The target was the polyketide synthase PKS13 from Mycobacteriales, an enzyme that helps make the mycolic acids of the cell envelope. The site was a largely helical surface with adjoining loops, mixing hydrophobic and polar side chains. The binder was a helical miniprotein of 89 residues.

Target sequence, covering part of the enzyme: MPPRDAAERLTFATWAIVTGKSPGGIFNELPQLDADTAAKLAQRLSERAEGTITAEDVTSAPNIEALATTVREFLEAGELDGFVRTLRKAESDDQVPVYVFHAAGGSTVVYEPLLNRLPASTPMIGLERVEGTIEERAAVYVPKLLELNGDKPFILAGWSLGGALSYACAIGLKEAGADVRFVGLIDCVRPGVPIDTSTEGTRARWDRYAKFAEKTFNVQIPEIPYEELEKLDDAGQVEFVLNAVKDSGVQIPGGIIEHQRTSYLDQRALDVAEIKNYDGHVTLYMADRYHDDAITFEPAYATRQPDGGWGEYVSDLEVVNIGGEHIQAIDEPYIAKVGAHMSQAINQIQANQGK

Starting binder: SEFEEFAKEFEDITDEQFDFILLFFIMFFAYGDDFHFLRRVKREFEKAKEEDGDDDDDDDDNRDKLLYAIYLFFRRFLDDDDRDRRRRR

A model of the two together, with the target as the first chain:
Amino acid sequence: MPPRDAAERLTFATWAIVTGKSPGGIFNELPQLDADTAAKLAQRLSERAEGTITAEDVTSAPNIEALATTVREFLEAGELDGFVRTLRKAESDDQVPVYVFHAAGGSTVVYEPLLNRLPASTPMIGLERVEGTIEERAAVYVPKLLELNGDKPFILAGWSLGGALSYACAIGLKEAGADVRFVGLIDCVRPGVPIDTSTEGTRARWDRYAKFAEKTFNVQIPEIPYEELEKLDDAGQVEFVLNAVKDSGVQIPGGIIEHQRTSYLDQRALDVAEIKNYDGHVTLYMADRYHDDAITFEPAYATRQPDGGWGEYVSDLEVVNIGGEHIQAIDEPYIAKVGAHMSQAINQIQANQGK
Amino acid sequence: SEFEEFAKEFEDITDEQFDFILLFFIMFFAYGDDFHFLRRVKREFEKAKEEDGDDDDDDDDNRDKLLYAIYLFFRRFLDDDDRDRRRRR
């Protein structure tokens, strides 16, 4: 079987160059390499994939297909520079990129299925997490977006939190005089009823977490310190819990700790976001519902308005129903409908640029 | 065993400290993109109950079974790279 994609072609060719021998096919068993050859191959693959591929990655792979999986992760992850990720490079300066914003607790790599459904060679740039409220984050993103995009029109999109970030950036970009032509909200749906941000609401939220443990795992959590938690904002509540975990001496991998902190704060930023008016076109790609566990933790999401709660803020709103649940919206098969609809807008914007 | 070594970290903590660690995990479940993670933890919890063979009526035994399910989940993330979770791959 010959190489089937860029990752397999790169891996296959690099193996042949470094070893002086063809692997034969992507499923052929690879010979054991001496340490010097494995290190050379790892270095060359790392250079070409723009990532870190180790000699152990090389020696532990049974065939080219397996080694190419590691290479593919780097090729598909794109180049990261601060909070800016290049998911697909522009082939010319005239191409209008699609800017995508991270979802709660995630990176913009989640948009690879969308990118595969957009017009061929469409550039895509991901905006990764920064700290703060939605508006504080947009204040960081907007200057960078203006720098990156030059005089070209803006195409913005995002799933979940990423939708709210794209919307907030659209407002900031328009205030700066930029030409914003597309804002795509991928199942970024406002709560069906207002979320209670009072001390009573905070207490009720923490009570729901305890009740989930009792119902799901038959474990009692009788001593939630509501009085201490309700004095704190969302960041303070997370720090309180993390400090208690740290004080226990239990070792939790730092990647899990950071992912939990950022996922919670991201969702809270979305939950309590103040939505401002926007005088422009917005497309909402809307699934049928949230998944049951999200509704258990935040019942305000149990219902949704037909306009996703955006109609009072957006003068020109288009709603495209895509089916499925919130967490499926960025994946096949639902992303195909998003990609097809978005491609029509992209093609029109590229054509009207005239460059 | 590796679980016994993991579980030793929990021997000297108070019930209140354990409750915060459990809340930390539940906060992740509520907002994670990975629906399959919560379903896997629930399945490992039920599996631990069946393998014990006891009709467990008290919270301490359920805490031990939940701890084992969490350990199996942590084993998944001991080689954790934030990149994998953020990319959903």

All structures and outcomes here were computed, and none was tested by experiment. Every substitution was made in the binder, on the best version so far, called the working design.

The first mutant had valine in place of Ala30, asparagine in place of Val41, aspartate in place of Arg86 and tyrosine in place of Arg88. Ala30 had touched target Phe297 and Val41 target Phe217, while the arginines had no steady partners. It ranked lower. No reliable pose emerged, so crowding or added polarity beside those phenylalanines remained only a possible cause.

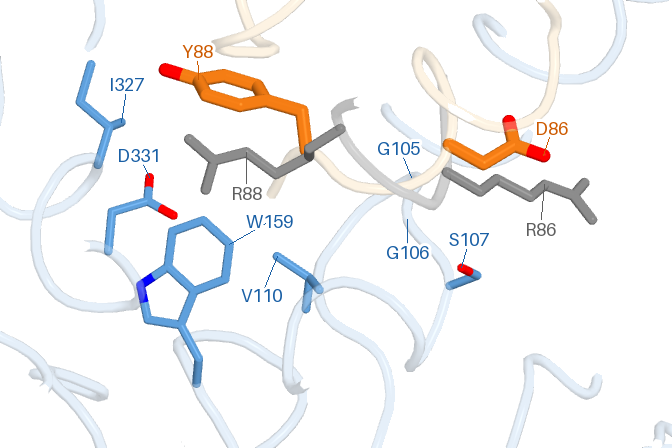
Tyrosine in place of Arg88 and aspartate in place of Arg86, overlaid on the earlier pose near target Ser107, Val110 and Asp331, with old side chains gray, new ones orange and target residues blue. These views use one predicted model apiece and draw its polar contacts as dashes; only those that persist from model to model count as bonds in the text.

Next came tyrosine in place of Leu22, leucine in place of Phe35, alanine in place of Leu38 and isoleucine in place of Val41. The originals had touched, respectively, target Ile221, Ile327, Phe212 with Asp293, and Phe217. The calculation disfavored this mutant. Its placement was too uncertain to show which substitution mattered.

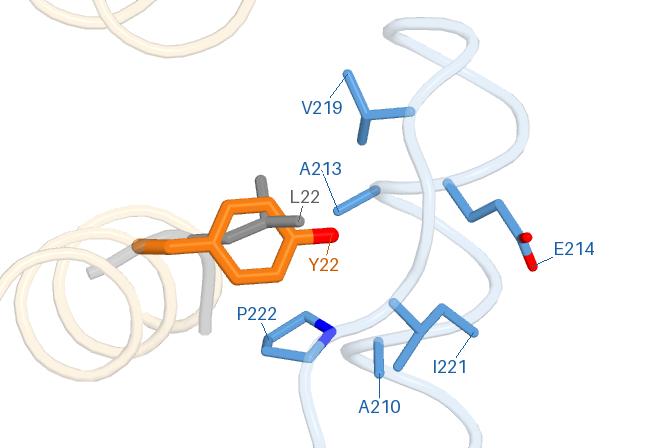
Tyrosine in place of Leu22, near target Ala213, Val219 and Ile221.

Another mutant combined aspartate in place of Gln17, leucine in place of Asp19 and aspartate in place of Tyr31. Gln17 had touched target Ser248 and Asp19 target Ile221; Tyr31 had hydrogen-bonded to target Tyr209 and rested against Ser263, Tyr264 and Gln267. It ranked higher and became the working design. In a shifted pose, Asp17 still met target Ser248, Leu19 reached target Pro222 and Ile224, and Asp31 kept only target Gln267. Leucine plausibly suited that hydrophobic loop better than a charge did, though its effect was not isolated.

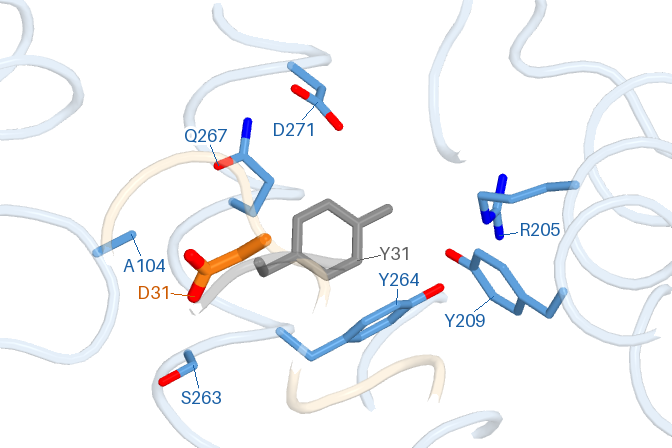
Aspartate in place of Tyr31, near target Tyr209, Tyr264 and Gln267.

Valine was then tried in place of Leu22, which by now lay against target Ala213. The calculation favored it, and it was carried forward. Val22 met target Ile221, and binder Phe24 regained a backbone hydrogen bond to target Gln260. The shorter side chain may have let the binder's second helix settle more comfortably.

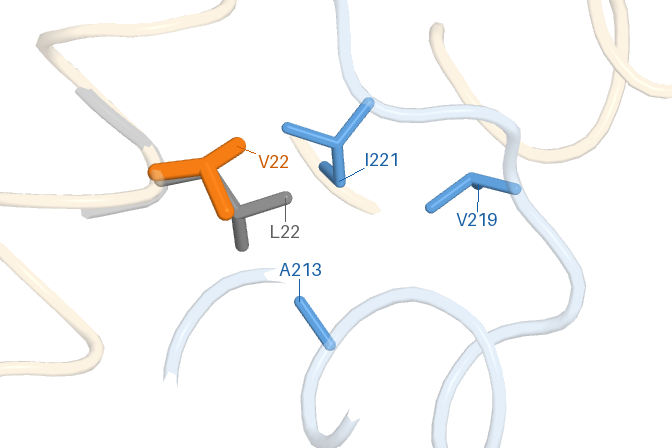
Valine in place of Leu22, near target Ala213, Val219 and Ile221.

Binder Asp33 hydrogen-bonded to target Ser160 and His326. With methionine in place of Asp33, the ranking was about the same, and the working design stood. Methionine only grazed target Ala104 and Ile327, but a new salt bridge from binder Arg39 to target Asp293 perhaps offset the lost bonds.

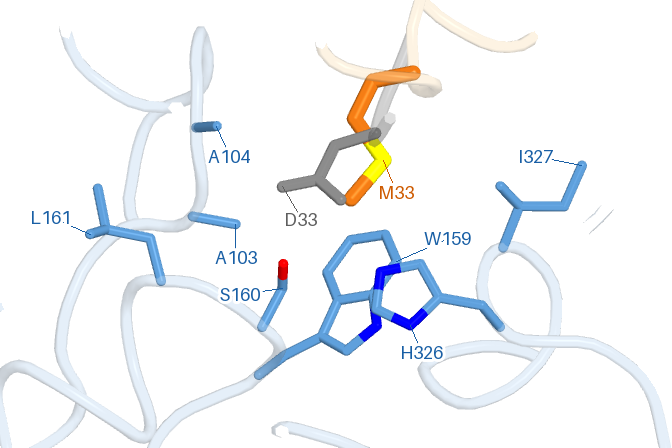
Methionine in place of Asp33, near target Ala104, Ser160, His326 and Ile327.

Histidine in place of Phe35 changed a ring that lay against target His291, Asp293 and Ala294. This mutant ranked about level and was not kept. Histidine touched target His291 and Ile327, suggesting that this partly polar patch accepted either ring.

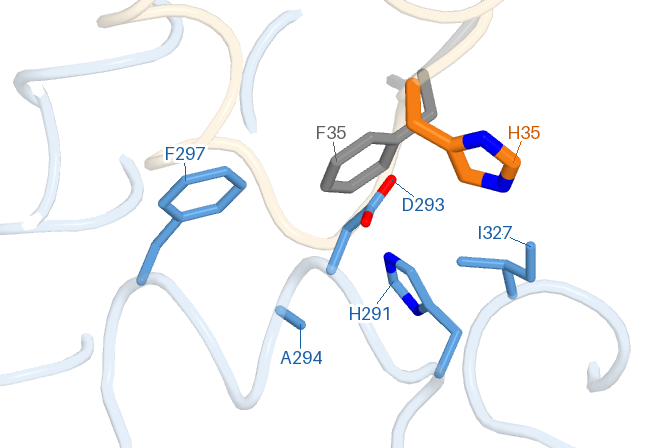
Histidine in place of Phe35, near target His291, Asp293 and Ile327.

The next mutant carried glutamine in place of Asp17, serine in place of Gly32, glycine in place of Phe35 and lysine in place of Arg63. Asp17 had touched target Ser248, Gly32's backbone had bonded to target His291, Phe35 had covered the patch just described, and Arg63 had brushed target Val219. It ranked lower. Gln17 and Ser32 made new hydrogen bonds to target Ser248 and Gln267, but Gly35 scarcely reached the target. Trading a ring for helix-weakening glycine may have outweighed those bonds.

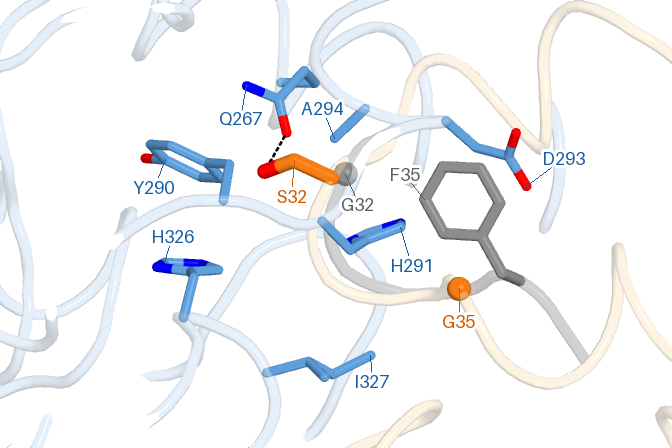
Serine in place of Gly32 and glycine in place of Phe35, near target Gln267, His291 and Asp293.

Serine in place of Gly32 was also tried with glutamine in place of Met27 and leucine in place of Phe28. Met27 had nestled among target Trp206, Tyr209, Val241 and Tyr264, and Phe28 against target His259 and Gln260. The combination was disfavored. Leu28 kept its partners, Ser32 lost the bond to target His291, and Gln27 bonded to target Gln260 but left Val241. Burying a polar amide in an aromatic pocket was one possible cost.

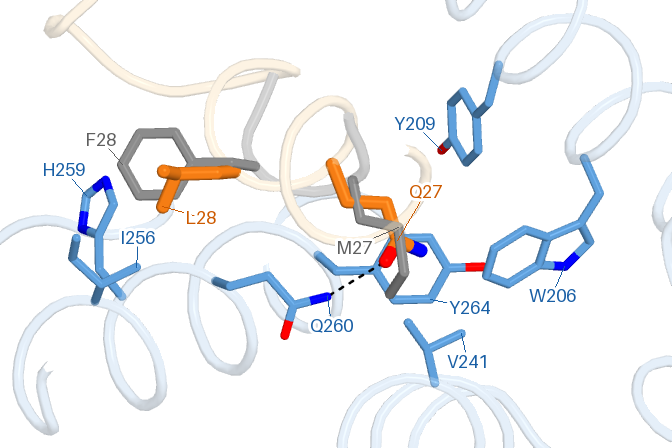
Glutamine in place of Met27 and leucine in place of Phe28, near target Trp206, Tyr209, His259 and Gln260.

Binder Phe20 sat against target Pro225, Phe240, Val241 and Ala244. Tyrosine in place of Phe20 left the ranking essentially unchanged and was not adopted. It kept all those partners, so the patch apparently had room for a hydroxyl.

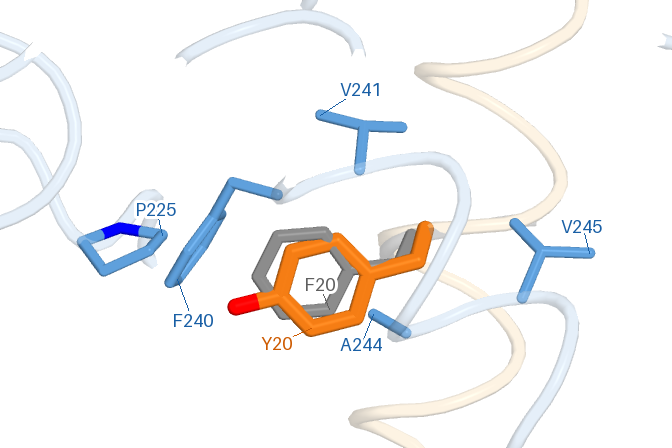
Tyrosine in place of Phe20, near target Pro225, Phe240 and Ala244.

Tyrosine in place of Phe28 added the same hydroxyl beside target His259 and Gln260. The mutant ranked lower. Those contacts survived, but the pose shifted, separating binder Phe18 from target Pro222 and binder Met27 from target Tyr209. These distant losses may have outweighed gains elsewhere.

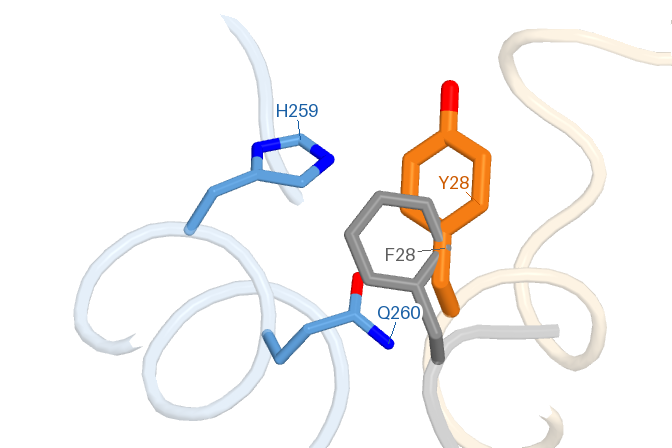
Tyrosine in place of Phe28, beside target His259 and Gln260.

Then came methionine in place of Ile26, tyrosine in place of His36 and phenylalanine in place of Arg88. Only Ile26 had steady partners: target Tyr209, Phe212, Ala213 and Phe297. The calculation showed no clear preference, so the working design stayed. Met26 lost target Phe297, Phe88 found target His259, and Tyr36 made no lasting contact; small gains and losses may have cancelled.

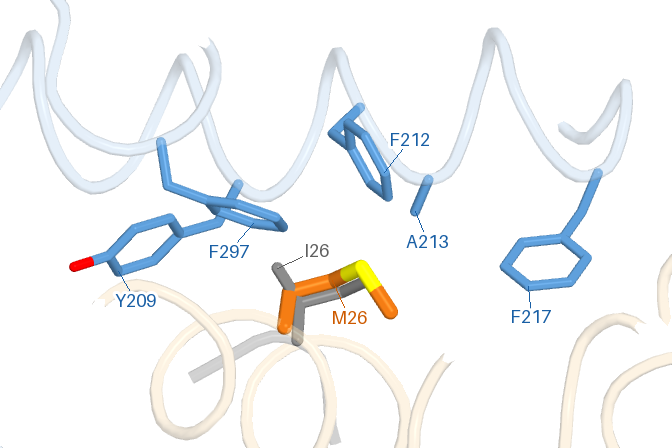
Methionine in place of Ile26, near target Tyr209, Phe212, Ala213 and Phe297.

A further mutant had tyrosine in place of Phe24, tyrosine in place of His36, glutamate in place of Arg40 and lysine in place of Asp59. Phe24 had contacted target Leu242, Val245, Ile252, Ile256, Ile257 and Gln260, and Asp59 target Val219 and Gln220; the others had no steady partners. It ranked higher and became the working design. Tyr24 gained target Val241 while losing Ile256, Ile257 and the backbone bond to Gln260. Lys59 lay against target Asn218 and Val219, and binder Asn62 gained a bond to the backbone of target Phe217. Tyr36 and Glu40 still lacked partners, so repacking around binder positions 24 and 59 seemed the likelier cause, though no single substitution could be credited.

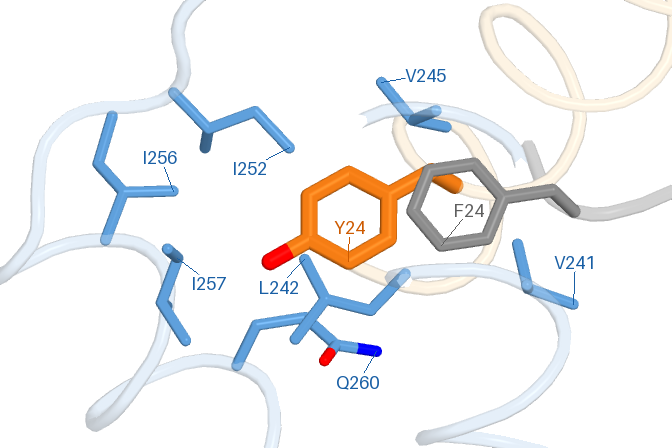
Tyrosine in place of Phe24, near target Val241, Leu242, Val245 and Ile252.

Lysine in place of Glu9 was next combined with tyrosine in place of both Leu19 and Phe28. Glu9 had bonded to the backbone of target Gln251, Leu19 had touched target Pro222 and Ile224, and Phe28 target His259 and Gln260. This mutant ranked far lower. Both tyrosines gained partners, but Lys9 had none and binder Phe18 again lost target Pro222. Tyr28, already disfavored alone, probably contributed, and the lost Glu9 bond may have too.

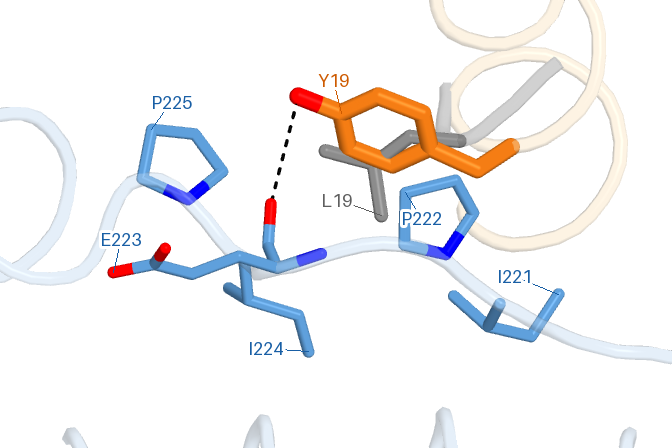
Tyrosine in place of Leu19, beside target Ile221 through Pro225.

Aspartate in place of Phe20 changed the residue facing target Pro225, Phe240, Val241 and Ala244. The calculation strongly disfavored it. Of those partners only Ala244 remained, and binder Phe10, Phe18 and Ile21 also lost contacts. A short, charged side chain presumably could neither cover this hydrophobic patch nor shed its water cheaply.

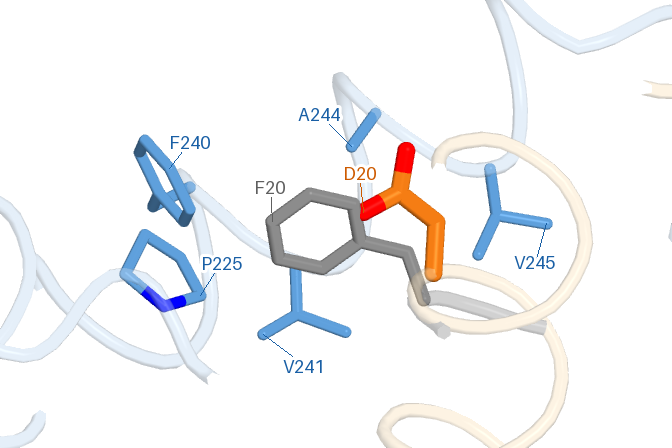
Aspartate in place of Phe20, near target Pro225, Phe240, Val241 and Ala244.

Binder Phe77 rested on target Pro253 and Ile256. Valine in place of Phe77 ranked about the same and was not retained. It still reached target Ile256, suggesting that a smaller hydrophobic group sufficed.

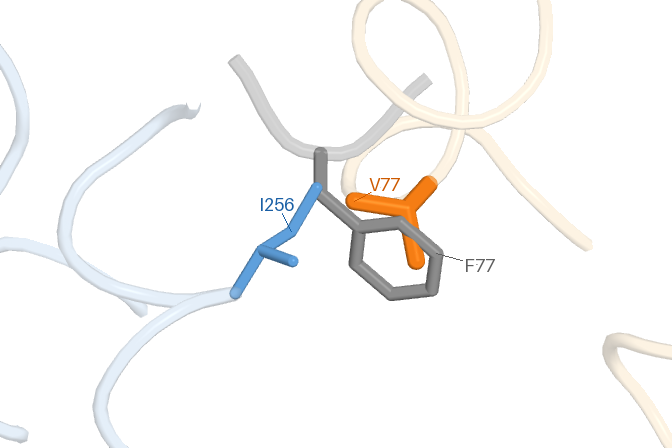
Valine in place of Phe77 beside target Ile256, with the old binder overlaid on the new pose.

Phenylalanine in place of Arg88, which lacked a steady partner, was then tried alone. The ranking barely moved, and arginine stayed. Phe88 touched target Gly106 and His259 and made a backbone hydrogen bond with target Ser107, while binder Arg89 formed a salt bridge with target Asp331. The contacts did not explain why these additions brought no advantage.

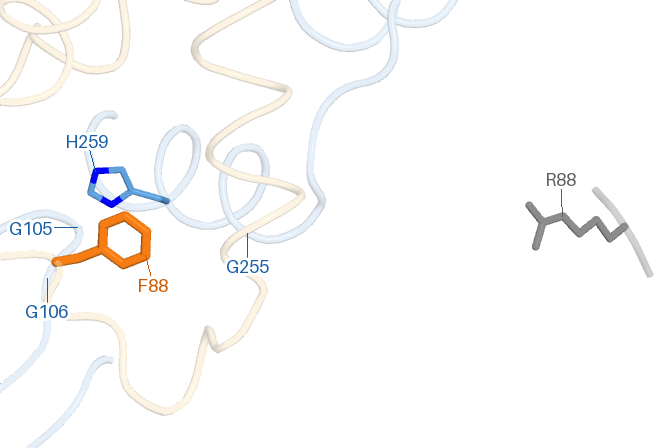
Phenylalanine in place of Arg88 near target Gly106 and His259, with the old binder overlaid on the new pose.

The best design overall therefore carried Asp17, Leu19, Val22, Tyr24, Asp31, Tyr36, Glu40 and Lys59. It ranked far higher than the start, and its interface was predicted with confidence.

Final binder: SEFEEFAKEFEDITDEDFLFIVLYFIMFFADGDDFYFLREVKREFEKAKEEDGDDDDDKDDNRDKLLYAIYLFFRRFLDDDDRDRRRRR

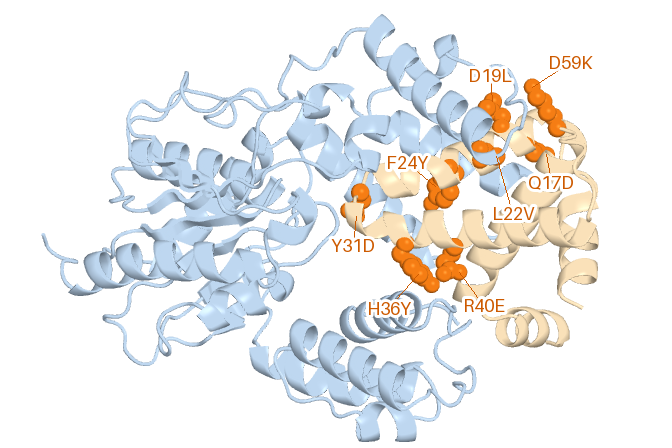
The final complex, with the target pale blue, the binder pale orange and side chains that differ from the start as orange spheres.

For this target, the predictions favored a binder built around a hydrophobic second helix. On the binder, that meant an aromatic ring at position 20, leucine at 19, compact valine at 22, methionine at 27 and phenylalanine at 28, with tyrosine at 24 among the target's aliphatic side chains. The choices at 19, 24 and 27 rested on combined substitutions and were less certain. Around this core, binder Glu9 hydrogen-bonded to target Gln251, and binder Asp57 and Asn62 to target Asn218, while binder positions 33, 35, 77 and 88 each tolerated a single substitution. The predictions argued against aspartate at 20 and tyrosine at 28 and, more tentatively, against glutamine at 27, glycine at 35 and lysine at 9. They favored preserving the fit of the hydrophobic core over simply adding contacts at its edges.